Q: The target is a YmaF family protein from Eubacteriales, possibly just one domain of it.

Target sequence: MPMPDGQHVHFFSGETSYEYGHLHRYQGYTGPAVGQGLAHTHRIRVITTVELGHDHLIDVETGPGIATAGGHVHEFRGVTSISGRPPHSHRFRNVTGPPIPTMYGQAQDAGTQE

Starting minibinder: MSLEEFKRLVRRVAREGRRNPAADQRYILFLFSLYQNHNLVDLPREERREALREVIRFAEEMERRAGREMAREYREQREFLEGLL

Predicted structure:
């Protein structure tokens, strides 16, 4: 189990609420764990797909870990940034996948750490 | 991380991934998502598009070189990334 001894991230994907005749898709990997034990959280910060000439920013903190057979997952929810014409936002709510060890994330961090 | 450092990282991963193509496609998308989460979102839209196009070009190249099943995987990744443009 990568918690609490190792850093990890989670894959997430989903669709926003349908607003003003459209919705946006999003996916990505969370930032690293913040906090300790099962109650830790992650940051989700991604840009949605472009629909009808605009996109939105998703930038939220997940809820605490929820124990599962595969380790744990996190709920996340919120409202996107305002964008588009007319200016608007979308809601989102979803659950991440299971933990993924950070060995894949270290390549990106190595570029910034050096 | 700068845009140029990200582009160099993508190219390095592409070179290394030629030894393990399945790990490469997941690694590229993972690196892009982490970059997006921590760096790219704060860049002007045109610089974000430039970074996206770099990853998309890699996915296109891999799609052309891959066998049938691998090509489908690279195509799906490319199509999602194109949806971010």

Where is the site?

A: It spans target strands around Tyr29 and Arg45 and loops around Val50 and Tyr104. Binder helix 2 lays Tyr27 and Phe30 against target Tyr104, helix 3 pairs Arg48 with target Asp55, and helix 4 rests Phe80 and Leu84 on target Thr49. Every structure and binding effect here is computed, not measured.

Q: Each design mutates the parent sequence, the best binder so far. What about leucine 34 to isoleucine, asparagine 37 to leucine and aspartate 42 to asparagine?

A: The predicted effect is strongly negative, with no reliable binding arrangement. In helix 2, Leu37 cannot keep the side-chain hydrogen bond to target Tyr29's backbone, and neutral Asn42 cannot form the salt bridge with target Arg45. Either loss could matter.

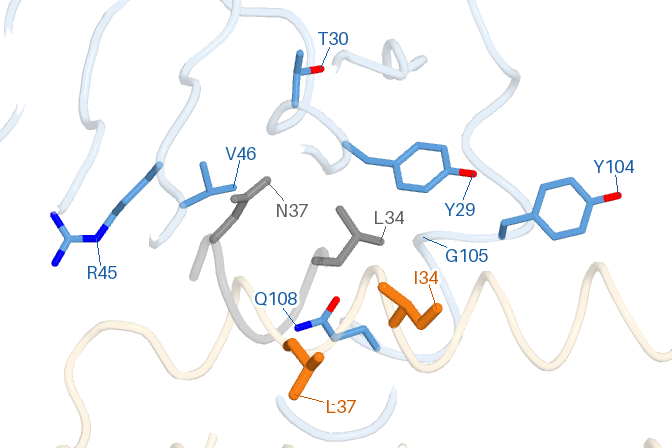
Asparagine 37 to leucine and leucine 34 to isoleucine, overlaid on the parent's pose near target Tyr29 and Tyr104, with old side chains gray, new ones orange and target residues blue. Only one of the repeated predictions is pictured each time, with dashes for its possible hydrogen bonds; only those that persist from model to model count as bonds in the text.

Q: Phenylalanine 30 to alanine, with asparagine 37 to leucine?

A: Predicted binding is about unchanged. Ala30 gives up the ring's contacts, including target Tyr29 and Tyr104, while Leu37 meets target Gly31 as the binder shifts. Leu37 is evidently tolerable in this combination.

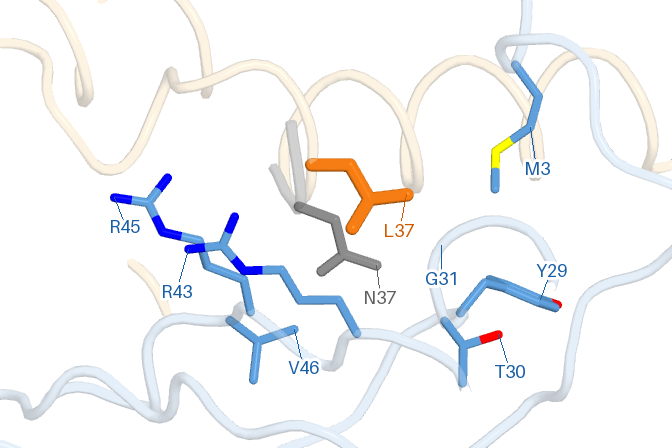
Asparagine 37 to leucine, near target Tyr29 and Gly31.

Q: Glutamate 5 to valine, glutamine 36 to glutamate and aspartate 42 to isoleucine?

A: This is expected to be a much weaker binder, and its placement is uncertain. Position 5 lay outside the interface. Glu36 puts charge where glutamine touched hydrophobic target Val46, and Ile42 removes the partner for target Arg45, both plausible costs.

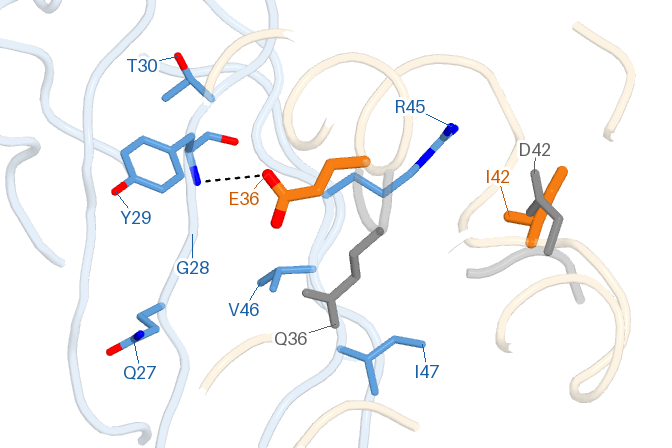
Glutamine 36 to glutamate and aspartate 42 to isoleucine, near target Arg45 and Val46.

Q: Leucine 34 to glutamate and leucine 84 to arginine?

A: The pair is predicted to impair binding, leaving no dependable pose. Leu34 only grazed target Gln108, but Leu84 sat against target Thr49, where a long charged side chain may fit poorly.

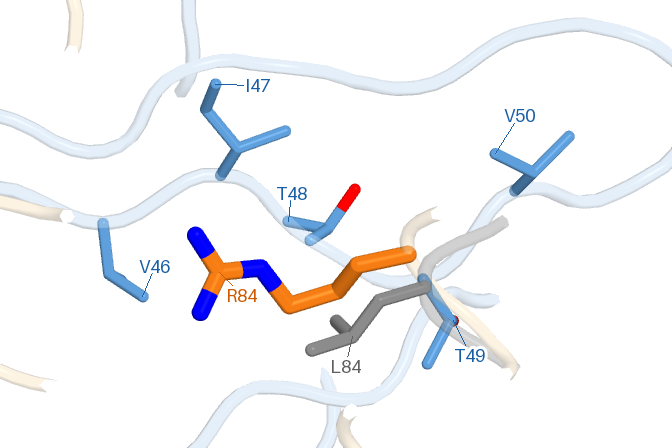
Leucine 84 to arginine, near target Thr49 and Val50.

Q: Tyrosine 27 to glutamine, arginine 48 to alanine and leucine 85 to phenylalanine?

A: These are computed to be very unfavorable, and no convincing complex emerges. Position 27 loses the ring that met target Tyr104, and Ala48 is too short to replace arginine against target Ile47 and Asp55. Leu85 had only brushed target Val50.

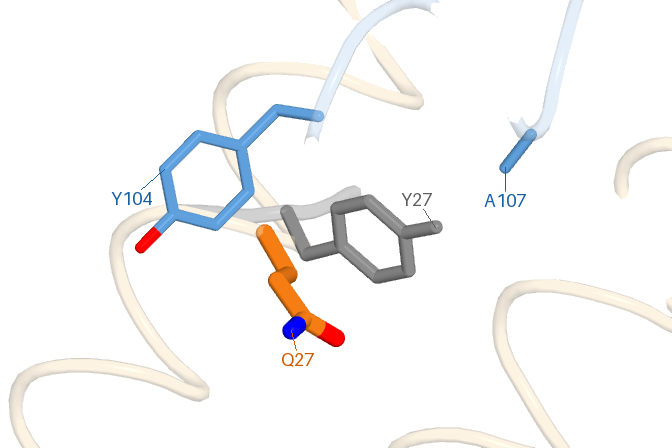
Tyrosine 27 to glutamine, overlaid on the parent's pose near target Tyr104.

Q: Arginine 48 to methionine and phenylalanine 80 to isoleucine?

A: They are predicted to weaken binding, with the docking unresolved. Methionine lacks the charge for target Asp55, and isoleucine lacks the broad ring that covered target Tyr26, Gln27 and Thr49.

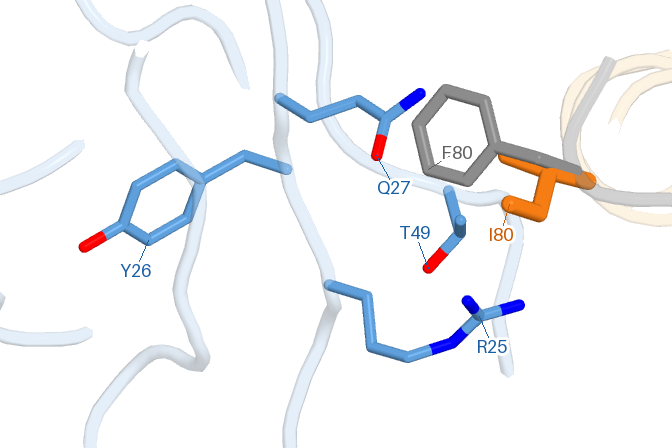
Phenylalanine 80 to isoleucine, overlaid on the parent's pose near target Tyr26, Gln27 and Thr49.

Q: Leucine 31 to tyrosine, leucine 34 to methionine and arginine 48 to glutamine?

A: The predicted effect is roughly neutral. The binder shifts, and neither Tyr31 nor Met34 engages the target. Gln48 skims target Ile47 and loses the salt bridge to target Asp55, suggesting that this bridge is dispensable.

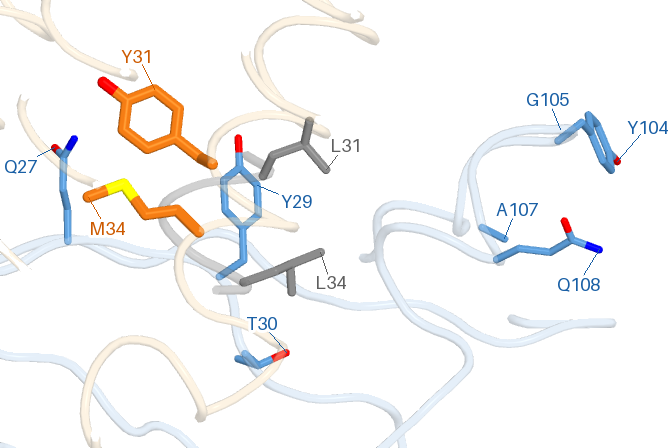
Leucine 31 to tyrosine and leucine 34 to methionine, near target Tyr104 and Gln108.

Q: Leucine 9 to phenylalanine, phenylalanine 30 to tyrosine and phenylalanine 80 to leucine?

A: A far weaker binder is expected, with no trustworthy pose. Tyr30 adds a hydroxyl where the ring met target Val9 and Tyr29, and Leu80 offers the target's strands less surface. Position 9, in helix 1, made no lasting target contact but might affect folding.

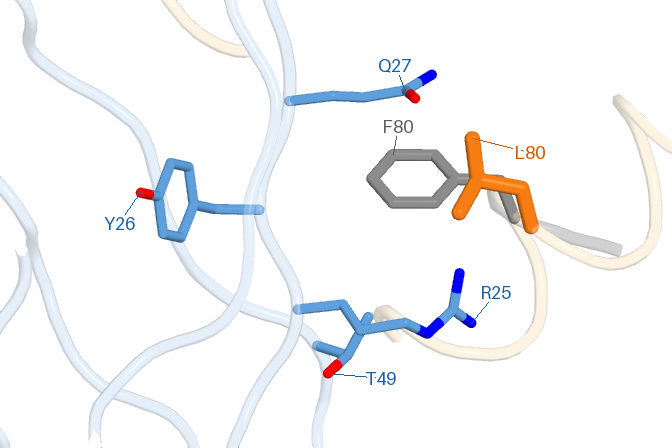
Phenylalanine 80 to leucine, overlaid on the parent's pose near target Tyr26 and Thr49.

Q: Leucine 9 to glycine and phenylalanine 80 to glutamine?

A: Binding is predicted to weaken sharply, again without a clear placement. Glycine can destabilize a helix, and glutamine replaces the ring against target Tyr26 with a polar amide. Their effects cannot be separated.

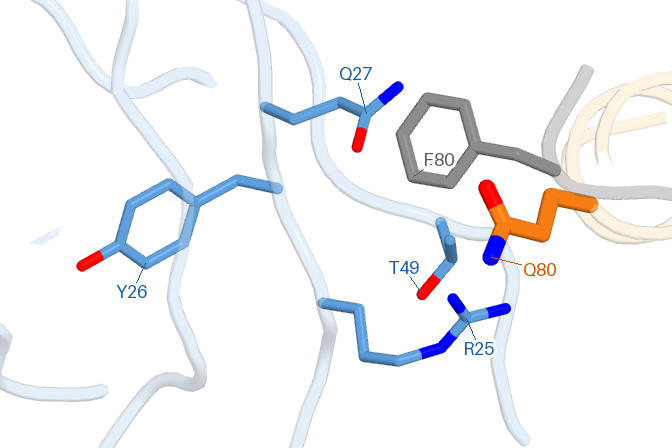
Phenylalanine 80 to glutamine, overlaid on the parent's pose near target Tyr26 and Gln27.

Q: Tyrosine 27 to arginine, histidine 38 to glutamate and glycine 83 to alanine?

A: This design is predicted to improve binding greatly and becomes the parent sequence. Ala83 keeps the backbone hydrogen bond to target Val50, adds contact with target Thr49 and may steady helix 4. Arg27 leaves target Tyr104 and grazes target Gly111, while position 38 still makes no steady contact. The binder resettles, bringing its Asn37 and Leu40 to target Arg45. No single mutation can be credited.

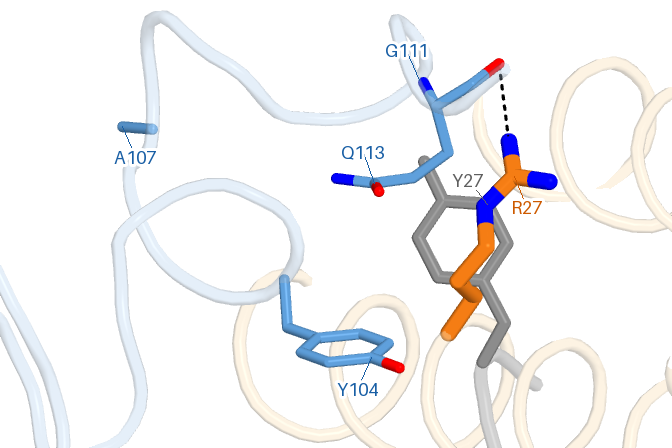
Tyrosine 27 to arginine, near target Tyr104 and Gly111.

Q: Leucine 29 to glutamate, phenylalanine 30 to glutamine and leucine 34 to phenylalanine?

A: Little change in binding is predicted, so none is kept. Position 29 still brushes target Tyr29, and Gln30 retains that tyrosine but loses target Val9. Phe34 reaches target Tyr104 while binder Leu40 leaves target Val46, so gains and losses may cancel.

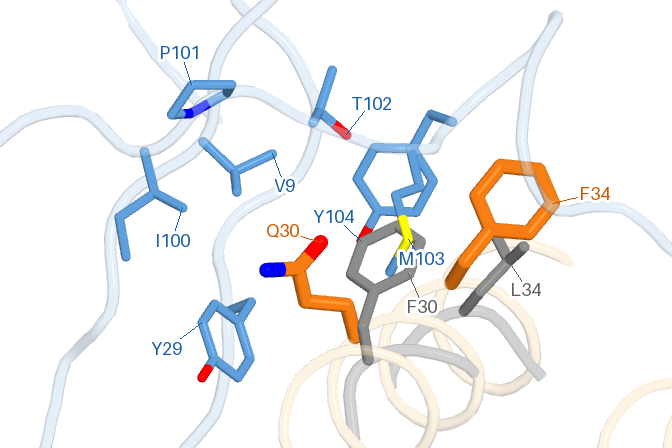
Phenylalanine 30 to glutamine and leucine 34 to phenylalanine, near target Tyr29 and Tyr104.

Q: Arginine 26 to asparagine and leucine 85 to isoleucine?

A: The predicted effect is negative. Shorter Asn26 loses a light touch on target Tyr29, position 85 still skims target Val50, and the pose moves. These small contact changes do not explain the decline.

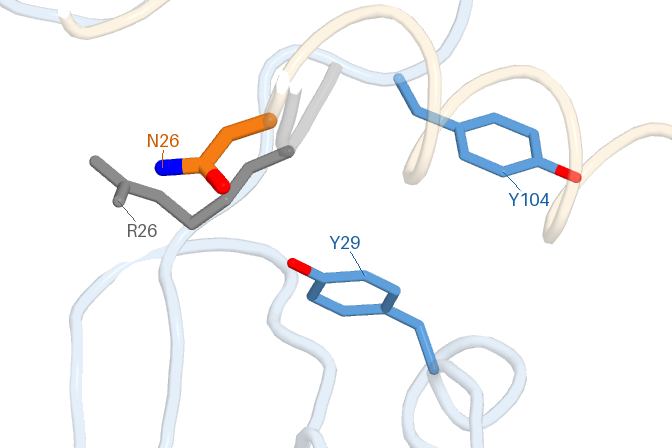
Arginine 26 to asparagine, near target Tyr29 and Tyr104.

Q: Phenylalanine 30 to glutamine and alanine 71 to glycine?

A: A much stronger binder is expected, and this becomes the parent sequence. Gln30 lies against target Tyr29, Met103 and Tyr104 and hydrogen-bonds to the Met103 backbone, which phenylalanine's side chain cannot do. Binder Arg27, Leu29 and Leu34 gain contacts with the same patch, while position 71 stays off the target. Gln30 brought no net gain alongside Glu29 and Phe34, so any benefit seems to depend on context.

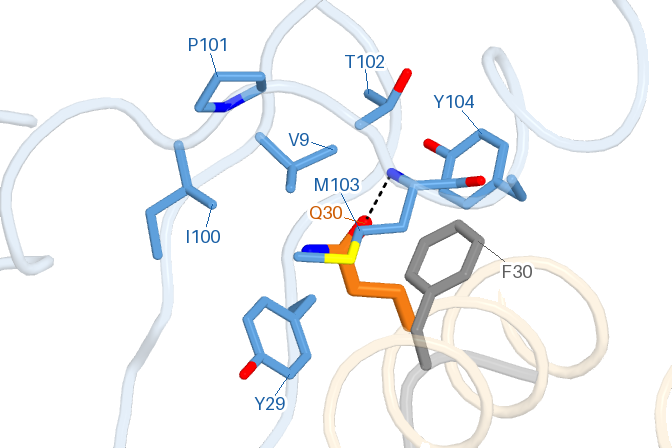
Phenylalanine 30 to glutamine, near target Tyr29, Met103 and Tyr104.

Q: Arginine 12 to threonine and leucine 34 to lysine?

A: The computed effect is essentially neutral, and the parent stays. Thr12 drops a faint contact with target Ala110. Lys34 rests on target Tyr104 as leucine did, probably through its hydrocarbon stem.

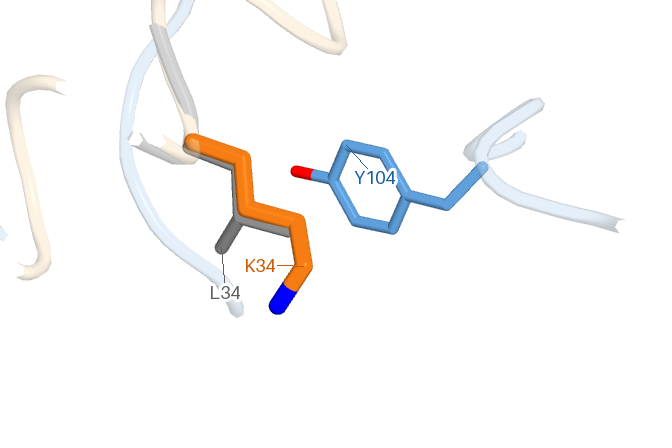
Leucine 34 to lysine, beside target Tyr104.

Q: Leucine 34 to isoleucine, phenylalanine 80 to tyrosine and leucine 84 to isoleucine?

A: The combination is computed to be unfavorable. Ile34 adds contact with target Met103, and Tyr80 hydrogen-bonds to target Ile47's backbone but leaves target Arg25, Tyr26 and Thr49. Ile84 only grazes target Thr48 and Thr49, where leucine sat firmly. Looser helix 4 packing may outweigh the additions in this shifted pose.

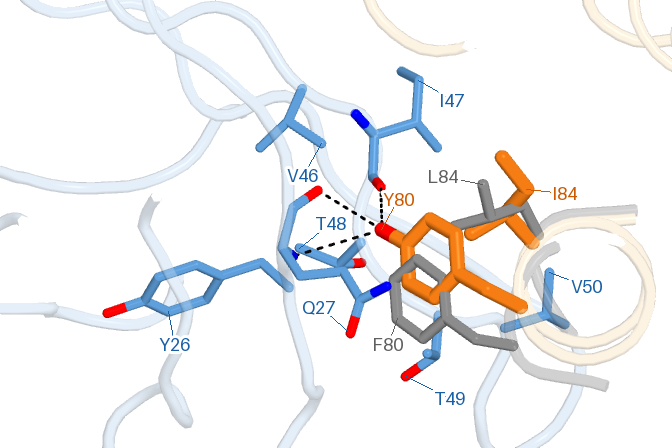
Phenylalanine 80 to tyrosine and leucine 84 to isoleucine, near target Gln27, Ile47 and Thr49.

Q: Alanine 23 to serine, glutamine 36 to glutamate and leucine 84 to methionine?

A: These are predicted to impair binding. Positions 23 and 36 keep their marginal contacts, near target Met103 and Val46 respectively. Met84 holds target Thr49 but loses Thr48, hinting that leucine's shape fits better, though the new charge at 36 could also count.

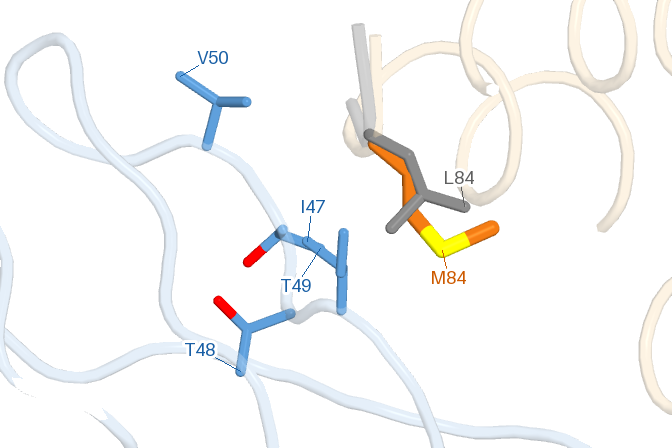
Leucine 84 to methionine, near target Thr48 and Thr49.

Q: Leucine 40 to tyrosine, aspartate 42 to glutamate and alanine 83 to serine?

A: This design is predicted to strengthen binding and becomes the parent sequence. Longer Glu42 forms a salt bridge with target Arg45, which aspartate no longer reached. Ser83 keeps alanine's contacts and adds a hydrogen bond to target Arg25. Tyr40 gives up most of leucine's packing, but binder Val41 moves onto target Ile47 and Leu57. The gain belongs to the set.

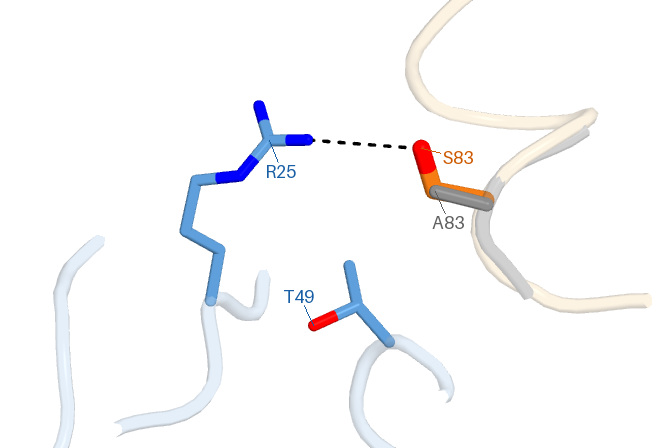
Alanine 83 to serine, near target Arg25 and Thr49.

Q: Arginine 27 to leucine, tyrosine 40 to methionine and the binder's arginine 45 to phenylalanine?

A: The predicted effect is heavily negative. Leu27 and Met40 both touch more of the target, but position 27 loses its hydrogen bond to target Met103's backbone, and Phe45 forfeits a salt bridge with target Asp55. Hydrophobic contact apparently fails to replace these polar links.

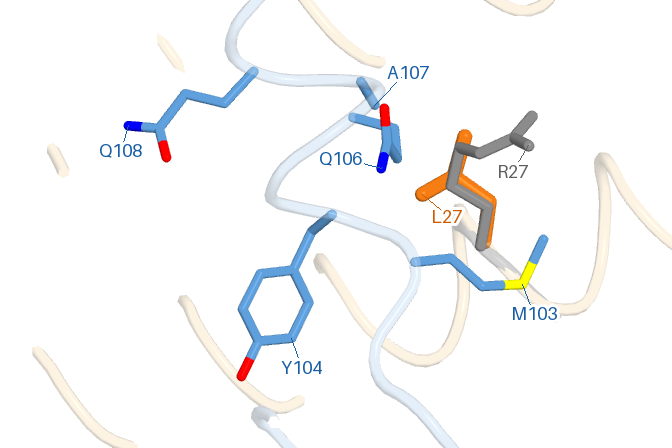
Arginine 27 to leucine, near target Met103, Tyr104 and Ala107.

Q: Asparagine 20 to histidine and tyrosine 40 to isoleucine?

A: This is expected to be a far weaker binder, with no well-defined complex. Asn20, in a loop, had no lasting target contact and Tyr40 only brushed target Ile47, so the contacts offer no explanation.

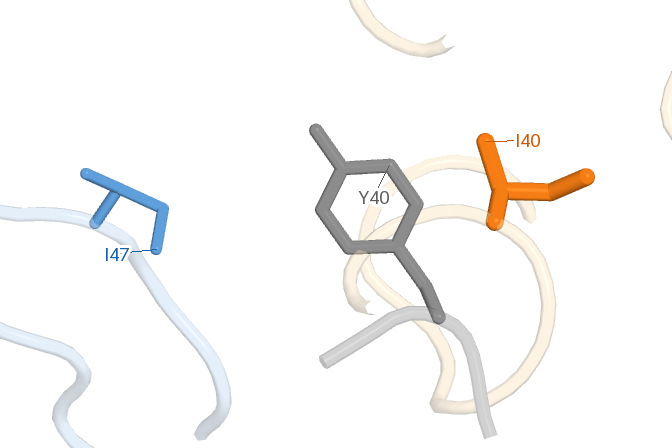
Tyrosine 40 to isoleucine, near target Ile47.

Q: Which design comes out best?

A: The one carrying Arg27, Gln30, Glu38, Tyr40, Glu42, Gly71 and Ser83. It is predicted to bind far better than the start, with a confidently modelled interface.

Its sequence: MSLEEFKRLVRRVAREGRRNPAADQRRILQLFSLYQNENYVELPREERREALREVIRFAEEMERRAGREMGREYREQREFLESLL

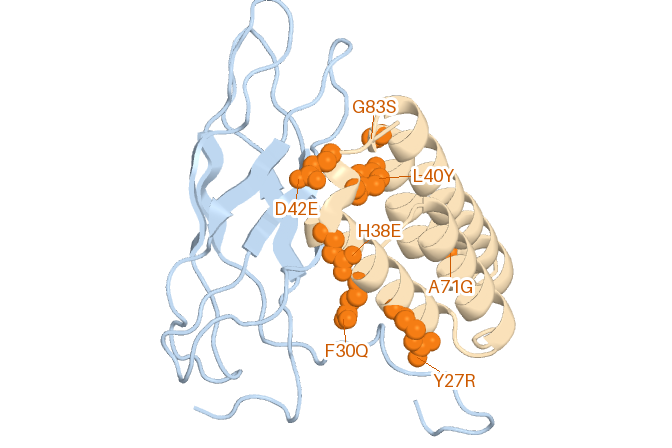
The whole final complex, with the target pale blue, the binder pale orange and side chains that differ from the start as orange spheres.

Q: What does this target want from a binder?

A: The predictions favor helix 2 side chains that can hydrogen-bond to the target backbone, with Arg27 and Gln30 at target Met103 and Ser33 at target Tyr29. Position 34 accepts varied side chains against target Tyr104. Along the strands, they favor hydrophobic Val41 on target Ile47 and Leu57, flanked by complementary charges: binder Glu42 for target Arg45, and binder Arg45 for target Asp55.

On helix 4, they favor Phe80 and Leu84 over target Thr49, with a small residue at 83, ideally serine, whose backbone bonds to target Val50. Every design replacing Phe80 or Leu84, removing the acid at 42 or placing glutamate at 36 is predicted to be weaker. Those mutations always have companions, so the warnings are inferences, but the predictions favor avoiding them, and keeping polar links over adding hydrophobic bulk.